A tyrosine near the end of the target's chain sits on a strand that pairs with the binder, with binder side chains gathered around its ring. The target is an NADP-dependent oxidoreductase domain-containing protein from Agaricomycetes incertae sedis, possibly just one domain of it, and the binder is an 80-residue miniprotein. Every structure and outcome here is a computed view of the interface, with nothing measured in a lab.

Target: MPSRVPLLFGTATIGGAGHTAVRVSDTSSAQRLLDSYLNLGYKELDAARIYGDGTTEEALGKVSLRGGTVDTKILPMQPGDHSPAKLRATLDVSLKALHPHKIRILYLHAPDRSVPYIDTVRAINEFHKEGKFEEFGLSNYPAWDVVDIIHLCKENGFVQPTVYQG

Starting binder: GREEAVARYIEEAREHYEADDLEGALEVLRIILENFEPTDDEKDAIAGAIPEIHFVPPNEGNPDLPPRFVGSPSSIRAFQ

Here is the predicted structure of the unmutated complex.
Amino acid sequence: MPSRVPLLFGTATIGGAGHTAVRVSDTSSAQRLLDSYLNLGYKELDAARIYGDGTTEEALGKVSLRGGTVDTKILPMQPGDHSPAKLRATLDVSLKALHPHKIRILYLHAPDRSVPYIDTVRAINEFHKEGKFEEFGLSNYPAWDVVDIIHLCKENGFVQPTVYQG
Amino acid sequence: GREEAVARYIEEAREHYEADDLEGALEVLRIILENFEPTDDEKDAIAGAIPEIHFVPPNEGNPDLPPRFVGSPSSIRAFQ
Repeated sequence: MPSRVPLLFGTATIGGAGHTAVRVSDTSSAQRLLDSYLNLGYKELDAARIYGDGTTEEALGKVSLRGGTVDTKILPMQPGDHSPAKLRATLDVSLKALHPHKIRILYLHAPDRSVPYIDTVRAINEFHKEGKFEEFGLSNYPAWDVVDIIHLCKENGFVQPTVYQG
Repeated sequence: GREEAVARYIEEAREHYEADDLEGALEVLRIILENFEPTDDEKDAIAGAIPEIHFVPPNEGNPDLPPRFVGSPSSIRAFQ
């Protein structure tokens, strides 16, 4: 067999009927679709708190992943949503919705510039120490912000972002 | 040749996807991946045909390197 190229599967079309971008809403159909992907021999599933208006994570919680893993993201819907207390609340909603599946990569989905980045990454580090996710990622951040965040994490001994989603 | 064969499979995957047959599109993708090693341009075309599919660079595991990218080769170039 030729060498395998790494893949992940975006799950934004799985969720509750009538919700944003959702095309697959029935659990049996979601399972069948995910099995088709997993049978390719890959296991990475990409989700987000906001996909399907929150229903995507809930739908994934109802299916067997057959050893697959789930990545998810926290978008700041309003200024302040990346504050420590709001991040914790949103992450706990994701963990409940995805149960029994664990989060592999937790992304900050886009910047919340109203919250000092140091406060945000300190909170992310606390969640990491609590075992709530395995890897820290960034999405929709400009390159100079990514450098700043890595620098802040290094200076403070915090978990560093190891993945960027473009 | 090879390039023409891969392009035809990618178009077949797109046709399945547009017909709301995502399982069929993924079966064609399996054929592509089992029989070929897609080039960067071919990976871009695959991601265009099946938007749910994202290519991931191999994890090098080196913490001194920049974060690894998840995205098509063209989205990686646009970021850099």

Substitutions are always in the binder, and the residues they touch are the target's. Each design is compared with the working design, the best so far.

Q: The binder's Leu26, on helix 2, rests against the target's Phe9, Ser36 and Tyr37. What is the verdict on L26D?

A: Very unfavorable: predicted binding is far weaker, and the starting binder stays. No reliable bound arrangement emerges, probably because a charged carboxylate is costly to bury beside aromatic rings.

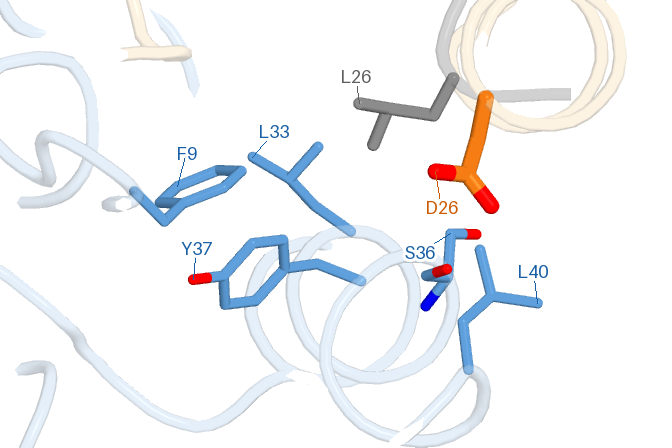
L26D near the target's Phe9, Ser36 and Tyr37, with the old side chain gray, the new one orange and target residues blue. The close-ups each come from a single predicted structure, whose polar contacts are dashed; some don't hold up in repeat predictions, and the text doesn't count them.

Q: Glu12 has no lasting target contact, while His54, on strand 1, lies against Leu8 and pairs with its backbone. Would the binder bind better or worse after E12R/H54K?

A: Better, by prediction, and both are kept. Lys54 retains the Leu8 contacts and adds a salt bridge to Asp46 and a hydrogen bond to Gln165. Arg12 stays off the interface, so the lysine is the likelier cause, though it is not tested alone.

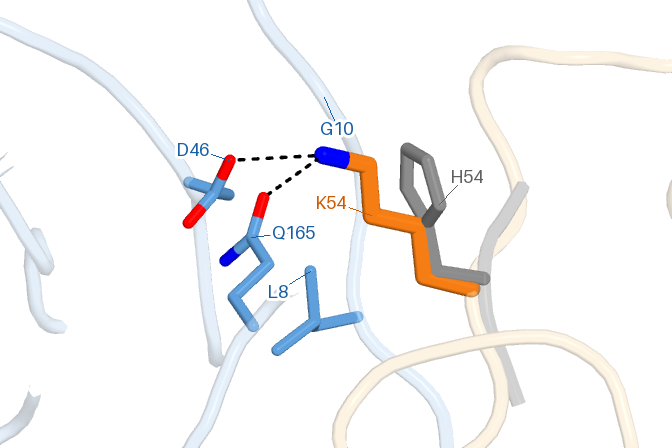
H54K with the target's Leu8, Asp46 and Gln165.

Q: Pro38 grazes Val5. Glu52 meets Phe9, bonds to Gly10's backbone and forms a salt bridge with Arg23. Phe79 lies on Ala143 and Tyr164. If the working design acquires P38K/E52K/F79A, which way does binding move?

A: Sharply downward, most likely, so these are dropped. The complex cannot be modelled with confidence. A positive charge near Arg23 and the loss of an aromatic ring could both hurt, but their effects cannot be separated.

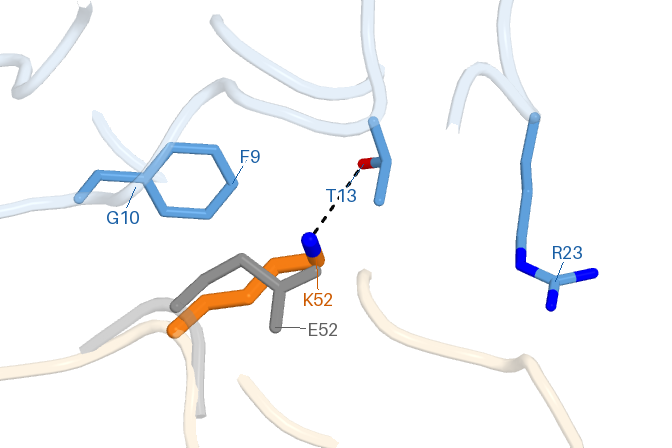
E52K with the target's Phe9, Gly10 and Arg23.

Q: Phe55 covers Val5 and Leu7, Asn62 brushes Thr162, and Pro67, in a loop, sits against Ile150, Thr162 and Val163. Is F55W/N62G/P67S a cause for worry?

A: No, it should greatly enhance binding, and it becomes the working design. Trp55 covers the same residues, Gly62 makes no lasting contact, and Ser67 hydrogen-bonds to Thr162's backbone. Replacing proline frees a backbone NH, which may extend the strand pairing, though the larger ring at 55 could also contribute.

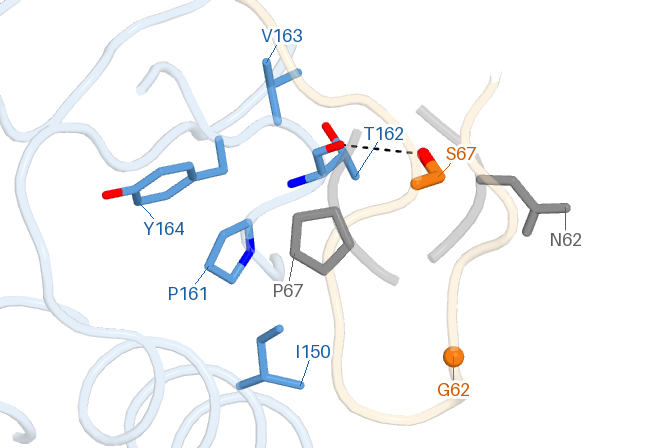
P67S and N62G near the target's Ile150, Thr162 and Val163.

Q: Pro57, on strand 1, has no regular partner on the target. Would the P57F variant bind better or worse than the working design?

A: Better, in the model, and it is carried forward. Phe57 has no regular partner either. The binder's Arg68 trades a salt bridge with Glu44 for one with Glu135, but the contacts do not really explain the gain.

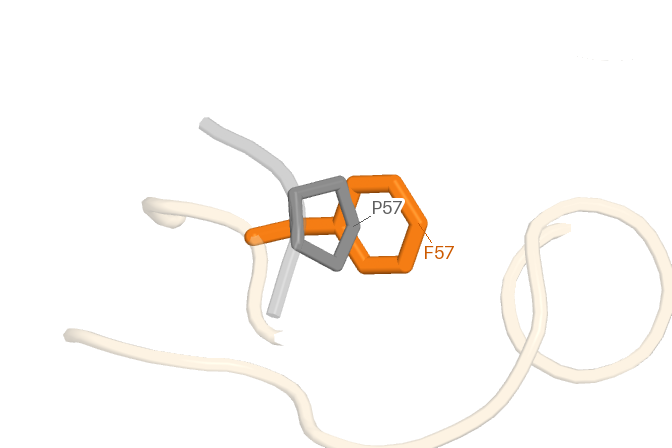
P57F, with no target residue close enough to draw.

Q: Leu22, on helix 2, touches the target's Leu33. What is the verdict on L22F?

A: Indifferent: no real change in predicted binding, so leucine stays. The ring reaches Arg23 and Val24 as well as Leu33, suggesting that there is room here but little reward for filling it.

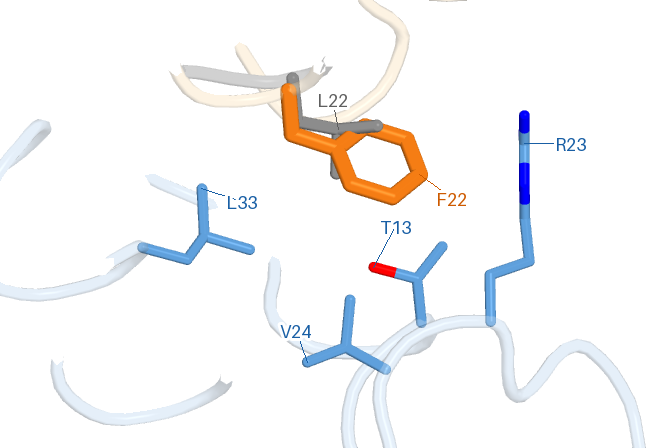
L22F with the target's Arg23, Val24 and Leu33.

Q: Asp64, in a loop, forms a salt bridge with Lys154, and Phe69, on strand 2, leans on Tyr164. Is binding better or worse after D64E/F69L?

A: Neither; it should be similar, and the pair is not adopted. Glu64 loses the bridge and only skims Val147 and Ile150, while Leu69 still meets Tyr164. Neither that bridge nor a ring at 69 seems essential.

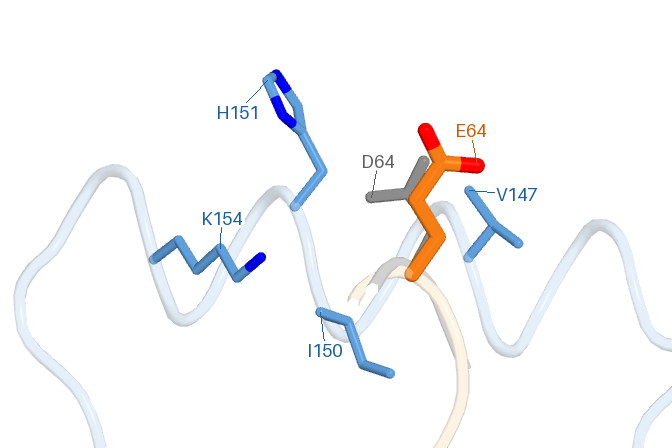
D64E with the target's Val147, Ile150 and Lys154.

Q: Tyr17, on helix 1, lies against Arg23 and hydrogen-bonds to it. The binder's Leu33 touches the target's Tyr42. Where would Y17L/L33A take binding?

A: Far downward, most likely, so both are discarded. Leu17 lets go of Arg23, and Ala33 leaves Tyr42 and just grazes Val5. Either loss could matter, as leucine lacks tyrosine's ring and hydroxyl, and alanine has little reach.

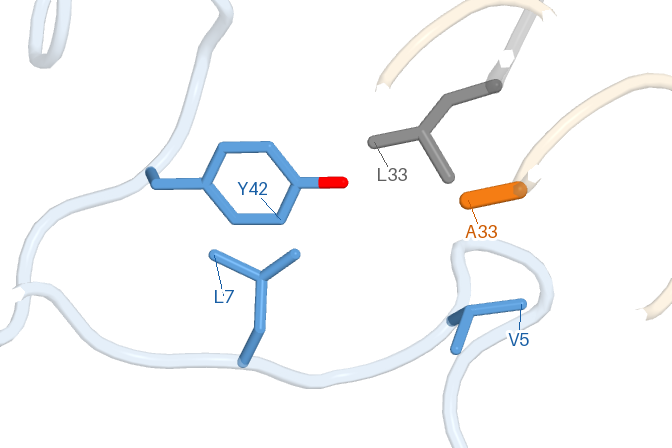
L33A with the target's Val5, Leu7 and Tyr42.

Q: Lys43 brushes Val5, and Lys54 engages Leu8, Asp46 and Gln165. Val56 pairs with Pro6's backbone and nestles against Pro6, Leu7 and Leu8. Should K43L/K54V/V56F worry me?

A: Yes, binding is predicted to worsen greatly, and the set is rejected. Leu43 settles on Val5, but Val54 cannot bond to Asp46 or Gln165. Phe56 reaches Glu44 while losing Leu7 and the backbone bond to Pro6. Lost polar partners and a crowded strand are both plausible causes.

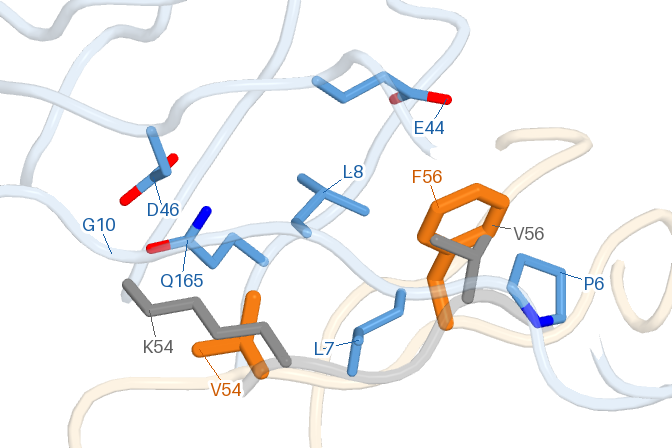
K54V and V56F with the target's Pro6, Leu8, Asp46 and Gln165.

Q: Glu37 has no lasting contact, Glu52 touches Phe9, Gly10 and Thr13, and Ser67 bonds to Thr162. Would the E37R/E52L/S67R variant bind better or worse?

A: Neither; it is modelled as about the same and left aside. Arg37 grazes Val5, Leu52 rests on Phe9 and Thr13, and Arg67 forms a salt bridge with Glu135. The backbone bonds from 52 to Gly10 and from 67 to Thr162 survive, and may matter more than those side chains.

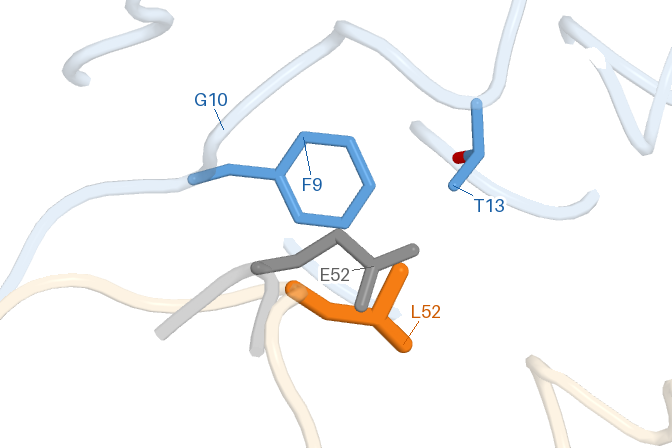
E52L with the target's Phe9, Gly10 and Thr13.

Q: Val56 sits against Pro6, Leu7 and Leu8, while Leu65 lightly touches Val147 and Ile150. What is the verdict on V56W/L65V?

A: Unfavorable: predicted binding is weaker, so neither is kept. Val65 only brushes Ile150. Trp56 holds its backbone bond but loses Leu7, and the binder's Lys54 stops packing against Leu8. As with phenylalanine, a ring may be too bulky at 56, although neither is tried alone.

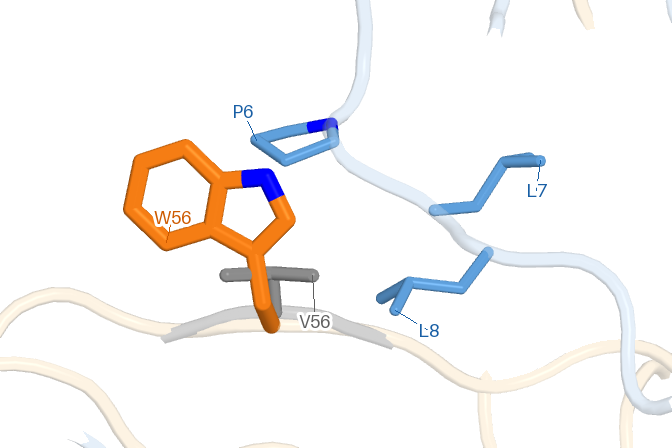
V56W with the target's Pro6, Leu7 and Leu8.

Q: Lys43, on helix 3, only skims Val5. Does the binder do better or worse with K43R?

A: Neither; binding should be similar, and lysine remains. Arg43 lies more fully on Val5, and the binder's Glu37 gains hydrogen bonds to Ser3 and Arg4. Extra contact near the start of the target's chain apparently adds little.

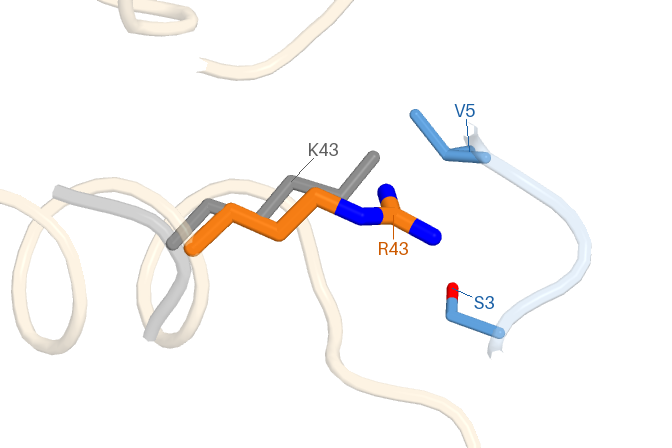
K43R with the target's Ser3 and Val5.

Q: Leu26 meets Phe9, Ser36 and Tyr37, and Leu65 skims Val147 and Ile150. Arg68 forms a salt bridge with Glu135, sits near Arg104 and pairs with the backbone of Thr162 and Tyr164. Which way would L26P/L65Y/R68L move binding?

A: Downward, most likely, so the working design stands. Pro26 loses Phe9 and Tyr65 rests on Val147. Leu68 keeps the pairing and touches Val163, but gives up the bridge. Proline may also strain helix 2, and no single cause is isolated.

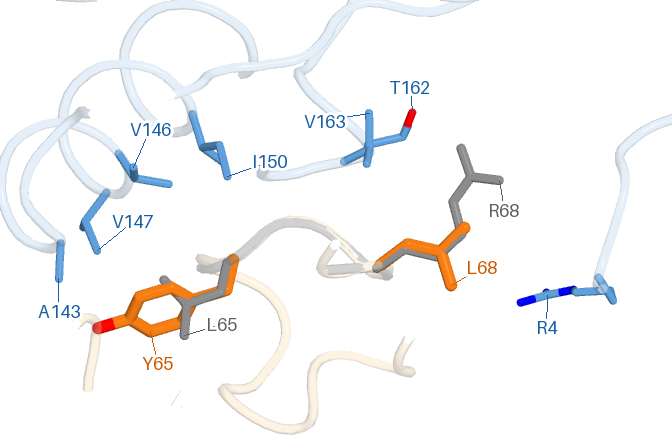
R68L and L65Y near the target's Val147, Thr162 and Val163.

Q: Lys54 forms a salt bridge with Asp46, near Lys73. Val70 touches Leu8 and Gln165 and pairs with Tyr164 and Gly166. Phe79 covers Ala143, Val146 and Tyr164. Is there reason to worry about K54E/V70I/F79W?

A: Yes, binding is predicted to worsen, and these are set aside. Ile70 adds contact with Val163, and Trp79 reaches Pro142 and hydrogen-bonds to Tyr141 and Tyr164. Glu54, however, puts a negative charge beside Asp46, and that repulsion may outweigh the additions.

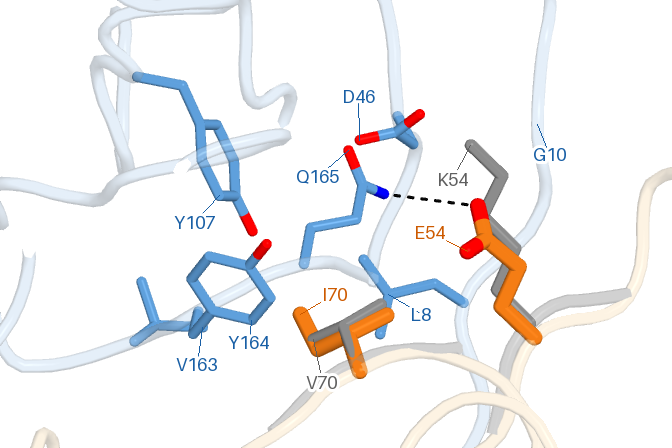
K54E and V70I with the target's Leu8, Asp46, Val163 and Gln165.

Q: The binder's Leu33 touches Tyr42, and Trp55 covers Val5 and Leu7. Pro66 nestles among Val146, Ile150, Thr162, Val163 and Tyr164. Would the L33S/W55L/P66M variant bind better or worse than the working design?

A: Far worse, by prediction, and it is not kept. Ser33 swaps packing on Tyr42 for a hydrogen bond, Leu55 makes only glancing contact, and Met66 reaches Pro161 but leaves Val146 and Ile150. Thinner hydrophobic contact at any of these spots could be responsible.

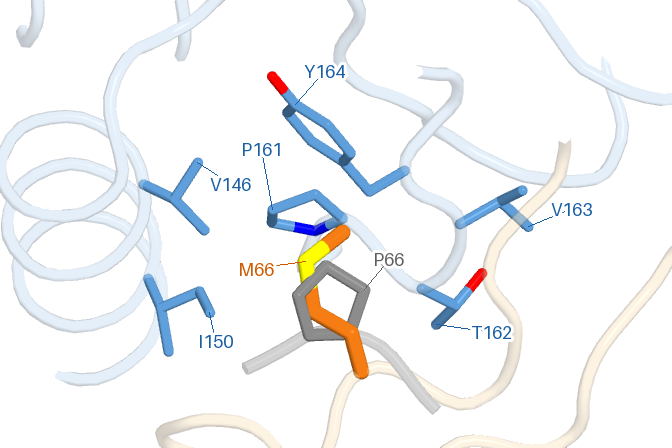
P66M with the target's Val146, Ile150, Pro161 and Tyr164.

The best design overall carries E12R/H54K/F55W/P57F/N62G/P67S. It is predicted to bind far better than the starting binder, with a confidently modelled interface.

Final binder: GREEAVARYIERAREHYEADDLEGALEVLRIILENFEPTDDEKDAIAGAIPEIKWVFPNEGGPDLPSRFVGSPSSIRAFQ

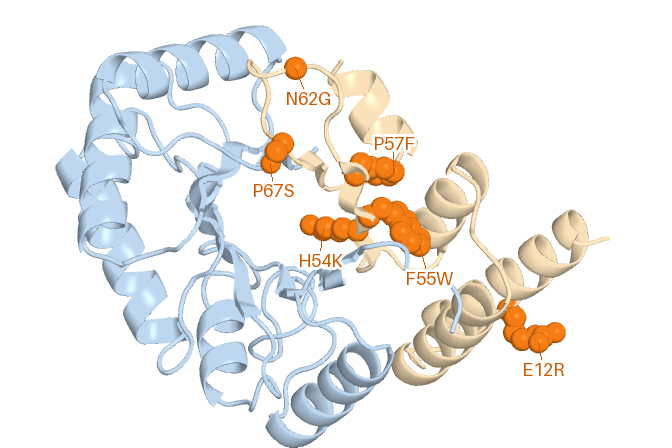
The final complex, with the target pale blue, the binder pale orange and side chains that differ from the start as orange spheres.

Q: What does this target want from a binder?

A: The predictions favor backbone pairing along two target stretches: binder positions 52, 54 and 56 against Pro6 to Gly10, and 67, 68 and 70 against Thr162 to Gly166. Along these, they favor lysine at 54 facing Asp46, a large aromatic at 55, compact valine at 56 and a residue with a free backbone NH at 67. Phenylalanine beats proline at 57, for unclear reasons.

Around the strands, the favored binder keeps Leu26 on the target's Phe9 and Tyr37, Tyr17 on Arg23, Leu33 on Tyr42, and Pro66 and Phe79 by Tyr164. Positions 22, 43, 64 and 69 look more forgiving. The clearest thing to avoid is aspartate at 26. On the weaker evidence of combined substitutions, the predictions also disfavor losing the positive charge at 54, placing rings at 56, and shrinking the side chains at 33, 55 or 79.